A nanobody against a Roadblock/LAMTOR2 domain protein, round by round

Our target was a Roadblock/LAMTOR2 domain-containing protein from the fish Parachela, and our binder was a nanobody of 121 residues. Proteins with this domain are known from the dynein motor and from nutrient signalling at the lysosome. Everything I describe, structures and outcomes alike, was computed by a structure prediction model, not measured, and real binding may differ. Both chains are numbered sequentially from their first residue.

Target: MAEELKRSIQEVMKATPGVRGVVIGDRDGVPILRVHDETVPETAFRPGFLSSVGFATDQASKLGHGKARHIISIHERHQMIHFQMDPLILTVIADADANTGILLSLDKELSDVMEAVRIAVQ

Starting design: QVQLVESGGGLVQAGGSLRLSCAASGFTFSNYAMHWYRQAPGKEREWVAAIEAKSGKPHYADSVKGRFTISRDNAKNTVYLQMNSLKPEDTAVYYCNVLILEGGEIVDDYWGQGTQVTVSA

Predicted starting complex, target first:
Amino acid sequence: MAEELKRSIQEVMKATPGVRGVVIGDRDGVPILRVHDETVPETAFRPGFLSSVGFATDQASKLGHGKARHIISIHERHQMIHFQMDPLILTVIADADANTGILLSLDKELSDVMEAVRIAVQ
Amino acid sequence: QVQLVESGGGLVQAGGSLRLSCAASGFTFSNYAMHWYRQAPGKEREWVAAIEAKSGKPHYADSVKGRFTISRDNAKNTVYLQMNSLKPEDTAVYYCNVLILEGGEIVDDYWGQGTQVTVSA
């Protein structure tokens, strides 16, 4: 019973091929809740990295195309999607060959979890 | 030790009202948001409402907006759920819940035993 939110995240991860981790953090890069397997590098949780995502999102939003919705990074081993869900950042970490289009629906799949976390931190 | 104890459930006809209470102890109640969830037989537990710690701002699931009102009394360490215009689909066990944070991270969650609400047609 102690991990109802984590259980909800695990169910979405199981239903979505290639997802290795989900991290919910604030705009300062502090992780609030995380669920991941052992293949996710520890650097994915470092506050310096997560805060850089917030800064990058702010800069991208100044380019005249409106507010940035997501930051997607695709690397040799993993891809990551950082959803801007103010005041939170939802980070999905997946295999590099996972279907990015399917991953882009995960903010909706996790909306109830994100709402509960958003309220808890306020 | 954190404890949450719900009360106020019962049997009521559709269109009726009930007020649920959740008495809290073992933590600094005023520092934490409080949540209500419900679980109907054979269904997953679903979020219903929450109230913020400092502002007291309420939040509601779409299915209950306009019918339910959450409130808190920090002097009594109690959160309430006023349920009006009840429908048979509101029938469920209602749980109160708190998420405990340390250093900004969620480290624990606690749940009460639940209180049964039954809405007859």

The starting design sat against the two ends of the target chain. Around the target's I119, in the C-terminal helix, the binder gathered A33 and H35 from CDR1, A50 and H59 from CDR2, and the framework residue W47. CDR3 did the rest. Its L99 and L101 lay against A120, with L99 also reaching L5. I106 paired backbone to backbone with I32 and touched V117, while E105 formed a salt bridge with R34. Near the target's N-terminus, the side chain of D109 hydrogen-bonded to the backbone of E3 and E4. This was our first template.

The first round joined two CDR3 replacements, L101→V/D109→Q. In this variant, recognition of the target was predicted to be poorer than in the template, which therefore stayed in place. L101 had sat firmly on A120; V101 only grazed A120 and V121. Q109 kept A2 and the backbone of E4, lost the bond to E3, and gained backbone pairing with M1. The smaller valine may have cost greasy contact, though the pair cannot be separated.

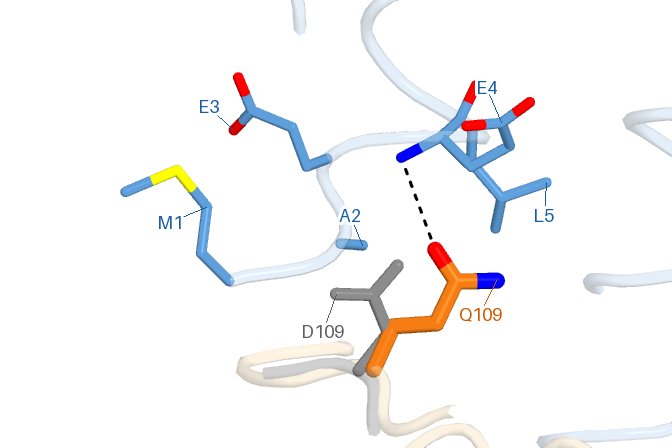
D109→Q beside target residues M1, A2, E3, E4 and L5, with the old side chain gray, the new one orange and the target blue. In every panel, a dashed line is a polar contact in that particular model; the text counts only contacts that most of the models share.

Next came a single replacement in CDR3, G104→Y. Against the template, this variant lost heavily on predicted affinity, and we did not carry it forward. G104 had merely brushed P31 and I32. With tyrosine there, the model could not settle on a binding arrangement, so no new contacts can be read. My inference is that a large aromatic ring was too much for a spot that had held no side chain at all.

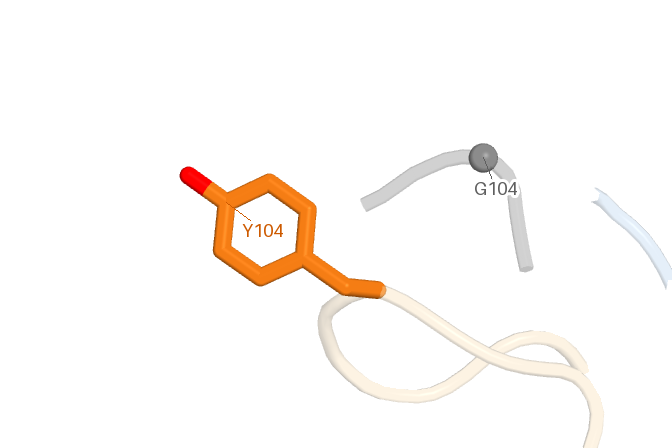
G104→Y, with the variant laid onto the earlier design's pose; no target residue is close enough to be drawn.

The third round combined K57→E in CDR2 with L99→I/D109→Q in CDR3. Set against the template for predicted binding, the advantage went to the variant, which became the new template. E57, like K57, had no steady partner. I99 kept the contacts of L99 with L5 and A120. Q109 again paired with M1 through its backbone, and now also touched L5, as did the neighbouring I106. Glutamine drops a negative charge close to E3 and E4, which may have helped, but three changes came together and none can claim the credit.

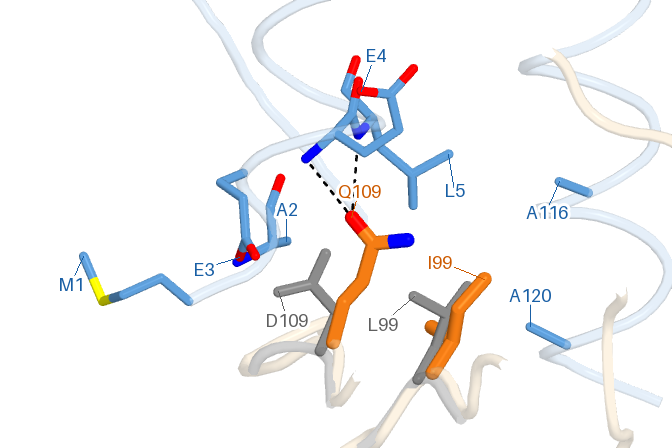
D109→Q and L99→I beside target residues M1, A2, E3, E4, L5, A116 and A120.

Then we had three CDR3 replacements at once, G104→N/I106→L/Q109→D, the last restoring the starting residue. There was reason to expect much weaker binding to the target, and the template held. I106 had touched L5, I32 and V117 while pairing with I32, and Q109 had held the N-terminal stretch. None of the three new residues was placed reliably. Leucine is as greasy as isoleucine, so loss of greasiness cannot be the explanation, and the contacts do not say which change did the harm.

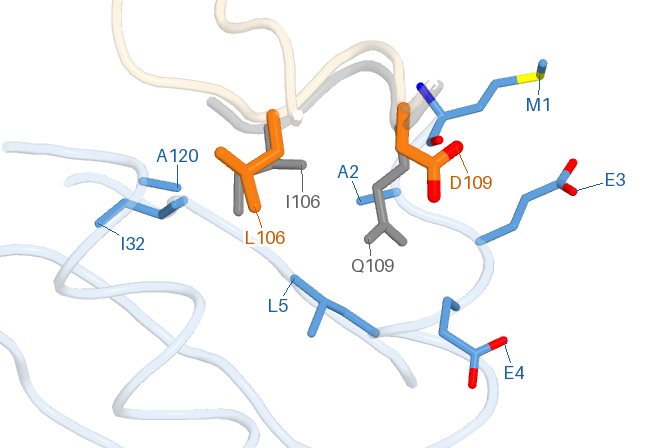
I106→L and Q109→D beside target residues M1, A2, E3, E4, L5, I32 and A120.

Round five paired I99→R with D108→S, both in CDR3. Together they seemed, by prediction, to diminish affinity severely, so the template was kept. I99 had rested on L5 and A120, and the side chain of D108 had hydrogen-bonded to the backbone of M1. The model offered no dependable placement for either newcomer. Putting a charged arginine against greasy L5 and A120 is a plausible cause, but serine came along with it.

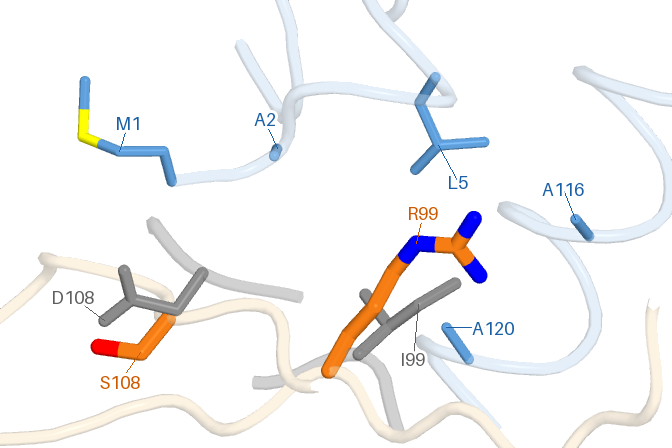
I99→R and D108→S, laid onto the earlier design's pose, beside target residues M1, A2, L5, A116 and A120.

After that, one CDR3 residue changed alone, V107→T. In the variant, recognition of the target was predicted to be improved over the template, and threonine was carried forward. The contacts give little explanation: V107 had skimmed M1 and A2, and T107 did the same. The two side chains are similar in size, so the gain, if real, may come from threonine being more polar.

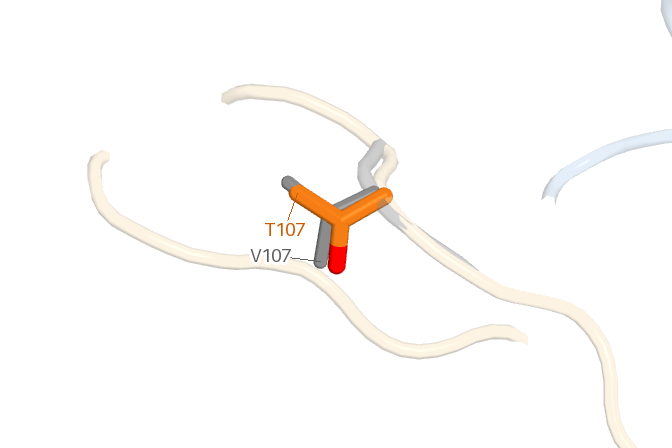
V107→T in close-up; no target residue is close enough to be drawn.

Another single replacement followed, I106→P. Against the template, the variant lost by a wide margin on predicted affinity and was dropped. I106 had touched L5, I32, L33 and V117, and its backbone had paired with that of I32. With proline, the model found no arrangement it could trust. Proline is rigid and tends to break backbone pairing, which is probably the trouble here.

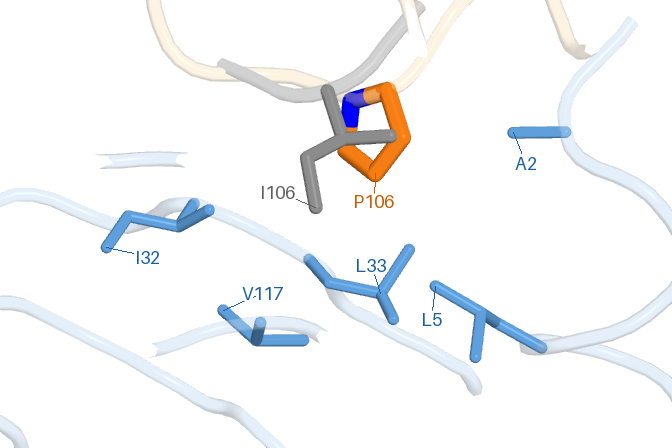
I106→P beside target residues A2, L5, I32, L33 and V117.

Round eight took A33→M from CDR1 together with I106→F/D108→E from CDR3. On predicted binding, the advantage was strongly to the template, so nothing changed hands. A33 had lain on I119, I106 on L5, I32, L33 and V117, and D108 had bonded to the backbone of M1. No reliable contacts were modelled for the replacements. All three side chains were larger than those they replaced, so crowding is a fair guess, without knowing where.

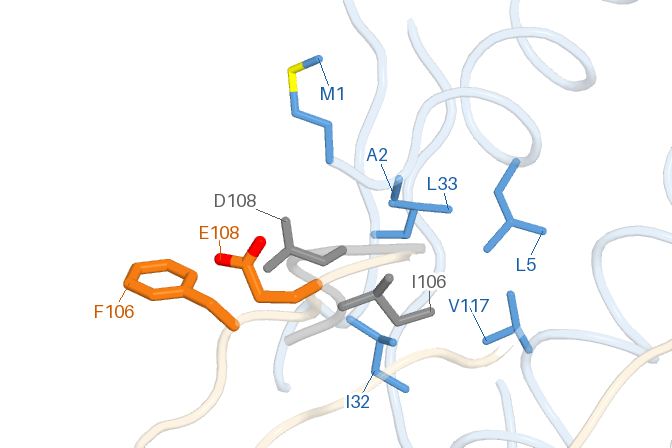
I106→F and D108→E, laid onto the earlier design's pose, beside target residues M1, A2, L5, I32, L33 and V117.

The following round joined H59→V in CDR2 with L101→V in CDR3. There was reason to expect stronger binding to the target, and the pair became the new template. H59 had hydrogen-bonded to E115 and touched I119; V59 kept only I119. V101 now rested properly on A120 and V121, unlike in the first round. Elsewhere, E52 reached I119 and E57 formed a salt bridge with R118, while H35 and W47 let go of I119 and E105 lost R34. The new salt bridge may have helped, but the two replacements cannot be told apart.

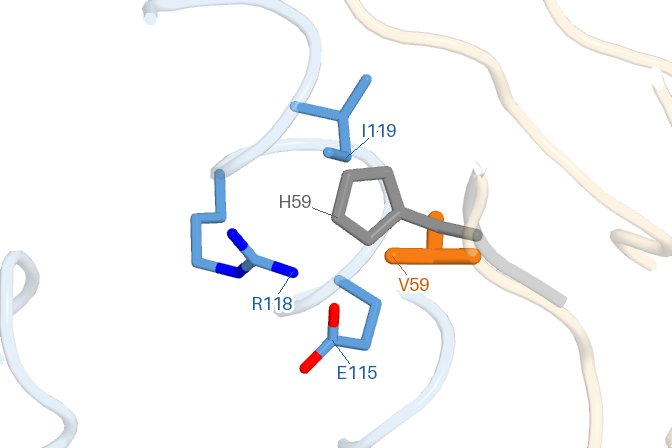
H59→V beside target residues E115, R118 and I119.

Round ten put G104→Y and I106→L together in CDR3. The pair seemed to diminish predicted affinity greatly, and the template stood. G104 had barely met P31 and I32, whereas I106 had touched L5, I32 and V117 and paired with I32. Neither new residue could be placed with any certainty. The bulk of tyrosine is the likelier problem, since it had fared badly alone on an earlier template.

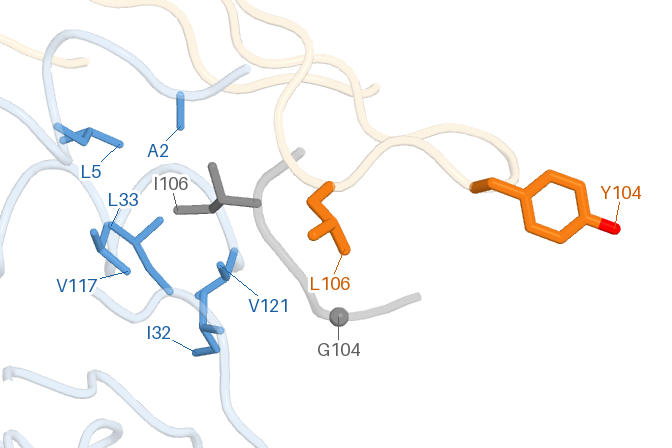
I106→L and G104→Y, laid onto the earlier design's pose, beside target residues A2, L5, I32, L33, V117 and V121.

We then moved to CDR2 for a lone replacement, A50→Y. Recognition of the target was predicted to be far poorer than in the template, which we kept. A50 had sat directly on I119. Tyrosine gave no trustworthy arrangement, presumably because so large a side chain does not fit where alanine had lain close to the helix.

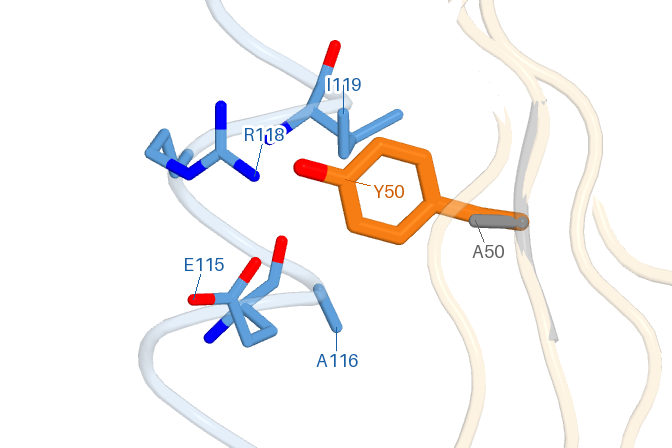
A50→Y, laid onto the earlier design's pose, beside target residues E115, A116, R118 and I119.

Two phenylalanines came next in CDR3, I106→F/Q109→F. Against the template, this variant lost badly on predicted affinity and went no further. The side chain of Q109 had hydrogen-bonded to the backbone of E3, E4 and L5, and I106 had held L5, I32 and V117. The model could not say where either ring belonged. A phenylalanine side chain cannot make the hydrogen bonds of glutamine, which is one likely loss among several.

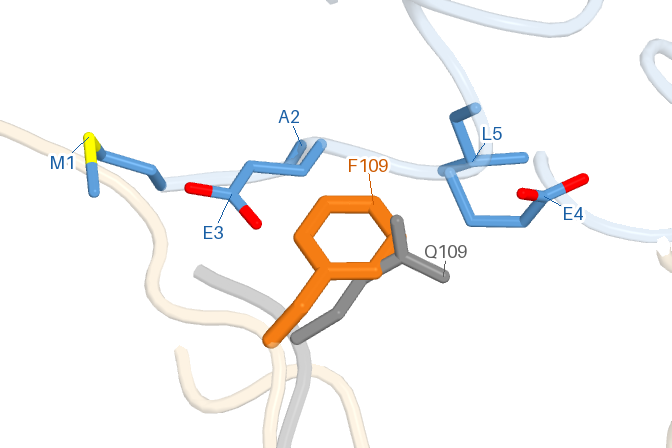
Q109→F, laid onto the earlier design's pose, beside target residues M1, A2, E3, E4 and L5.

Another CDR3 pair was I99→W/D108→E. On predicted binding, the advantage lay heavily with the template, so it stayed. I99 had rested on L5 and A120, and D108 had bonded to the backbone of M1. Neither replacement settled. Tryptophan is far bulkier than isoleucine and may have pushed the surfaces apart, though glutamate, longer than aspartate, could also have contributed.

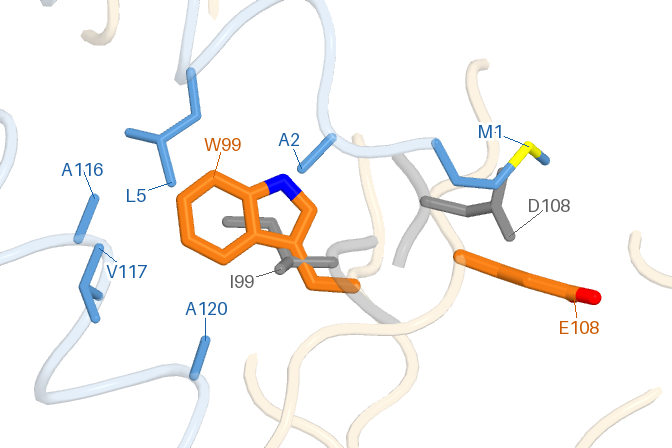
I99→W and D108→E beside target residues M1, A2, L5, A116, V117 and A120.

Round fourteen changed G104→D and T107→G, again in CDR3. There was reason to expect much weaker binding, and the template was untouched. G104 had only skimmed P31 and I32, and T107 had paired with M1 through its backbone. Neither new residue had a dependable position. Aspartate brought a charge beside greasy I32, a possible cause, but the loss cannot be divided between the two.

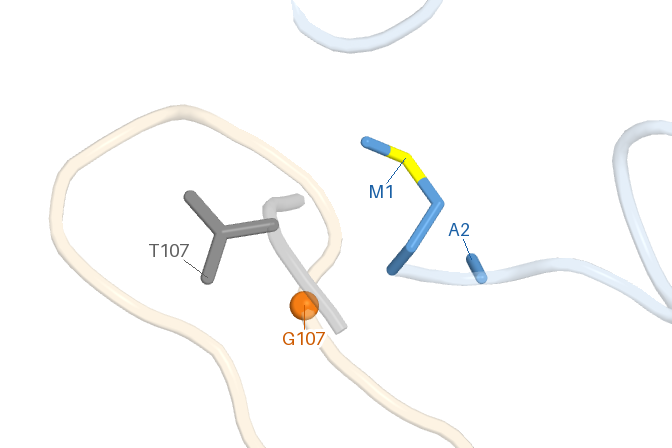
T107→G beside target residues M1 and A2.

Three loops' worth of small contacts were altered next: A33→V, A50→G and D108→V. The trio seemed, by prediction, to diminish affinity sharply, and it was set aside. A33 and A50 had both sat on I119, and D108 had held the backbone of M1. No new contacts could be trusted. Valine's side chain cannot hydrogen-bond as aspartate's did, so that link to M1 was probably lost.

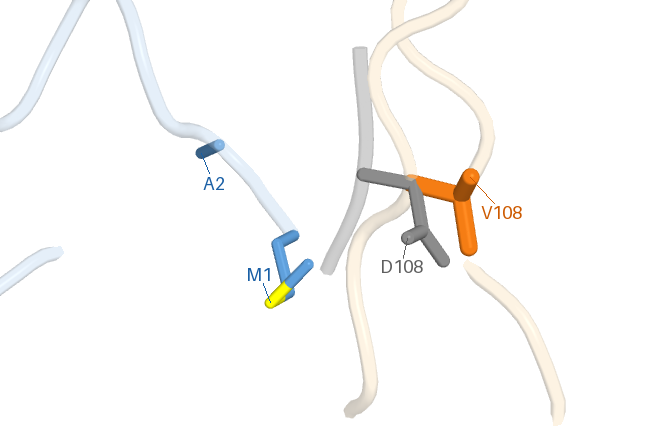
D108→V, laid onto the earlier design's pose, beside target residues M1 and A2.

Then T107→F was tried by itself. Recognition was predicted to be far poorer than in the template, and threonine remained. T107 had paired backbone to backbone with M1, an interaction that does not directly need its side chain. Phenylalanine left the model without a settled arrangement, so its greater bulk is my best inference.

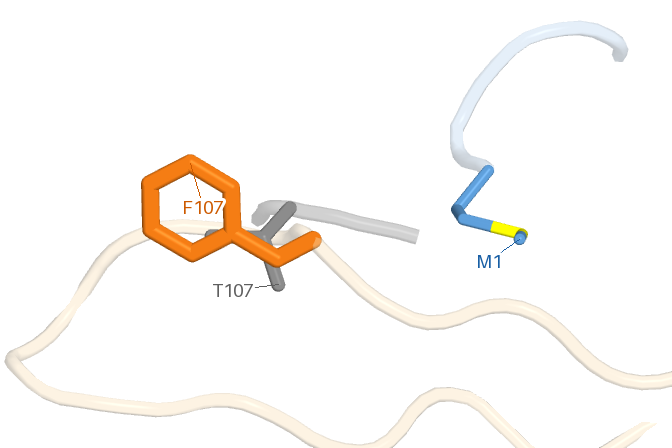
T107→F beside target residue M1.

The next pair was A50→V in CDR2 and D108→S in CDR3. Against the template, it lost heavily on predicted affinity and was not adopted. A50 had lain on I119, and D108 had bonded to the backbone of M1. Neither replacement was placed convincingly. Valine is only modestly larger than alanine, but space beside I119 may be tight; serine's share is unknown.

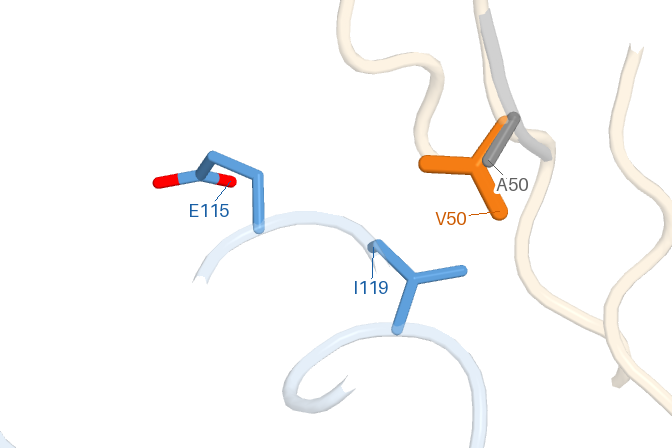
A50→V, laid onto the earlier design's pose, beside target residues E115 and I119.

Round eighteen joined H35→L in CDR1 with D108→I/Q109→Y in CDR3. On predicted binding, the advantage was very much to the template, which was retained. H35 had touched A116, D108 had bonded to M1, and Q109 had held M1 through L5. The new residues gave no readable contacts. Isoleucine's side chain cannot hydrogen-bond, so the link from D108 was probably lost, but the other two changes may matter as much.

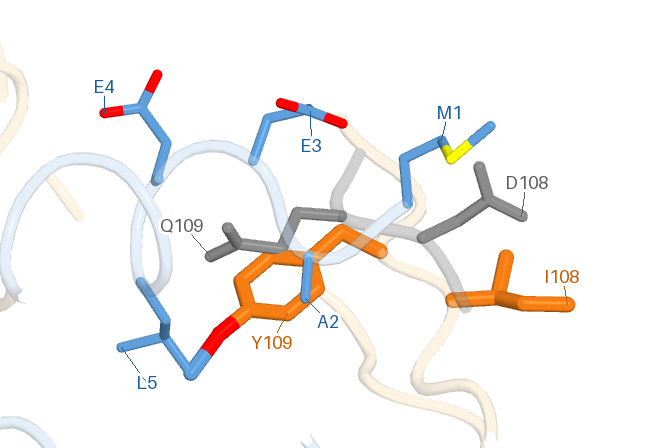
Q109→Y and D108→I beside target residues M1, A2, E3, E4 and L5.

That left the H59→V/L101→V variant as the best design overall. It differs from the start by K57→E, H59→V, L99→I, L101→V, V107→T and D109→Q, and its binding is predicted to be far stronger.

Final design: QVQLVESGGGLVQAGGSLRLSCAASGFTFSNYAMHWYRQAPGKEREWVAAIEAKSGEPVYADSVKGRFTISRDNAKNTVYLQMNSLKPEDTAVYYCNVIIVEGGEITDQYWGQGTQVTVSA

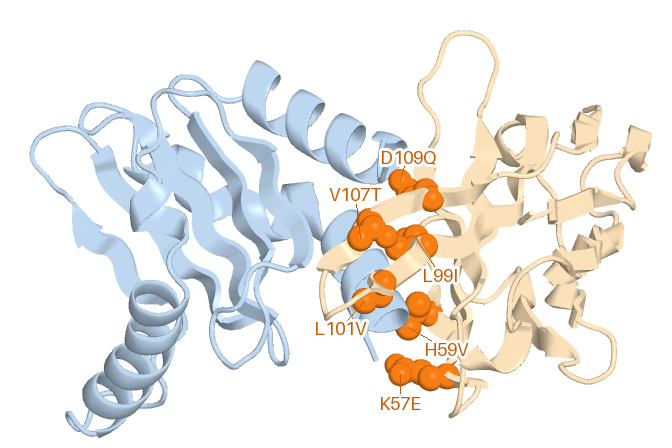
The whole final complex, with the target pale blue, the binder pale orange, and the side chains that differ from the start as orange spheres.

So what does this target seem to want? Around I119, the predictions favor small, greasy side chains: A33, A50 and V59. Position 50 is the clearest case, since tyrosine alone was predicted to be ruinous; glycine and valine also failed there, but only in company. Against L5, A120 and V121, I99 and V101 fit well, though V101 did so in only one of its two settings. Arginine and tryptophan at 99 fell in mixed rounds.

At I32, keep I106, which fills the greasy patch and pairs with the target's backbone. Proline alone was predicted to do great harm; leucine and phenylalanine failed only alongside other changes. Nearby, leave G104 bare, since tyrosine alone was costly.

At the target's N-terminus, the predictions favor modest, polar side chains: T107, where phenylalanine alone fared badly, and Q109, which reaches the backbone of E3, E4 and L5. D108 looks useful for its bond to M1, but it was never changed alone, so its weight stays open. Acidic residues suit the target's arginines, as with E57 on R118 and the framework's E44 on R7. Above all, the predictions advise against bulky rings at 50, 104 and 107, and against proline at 106.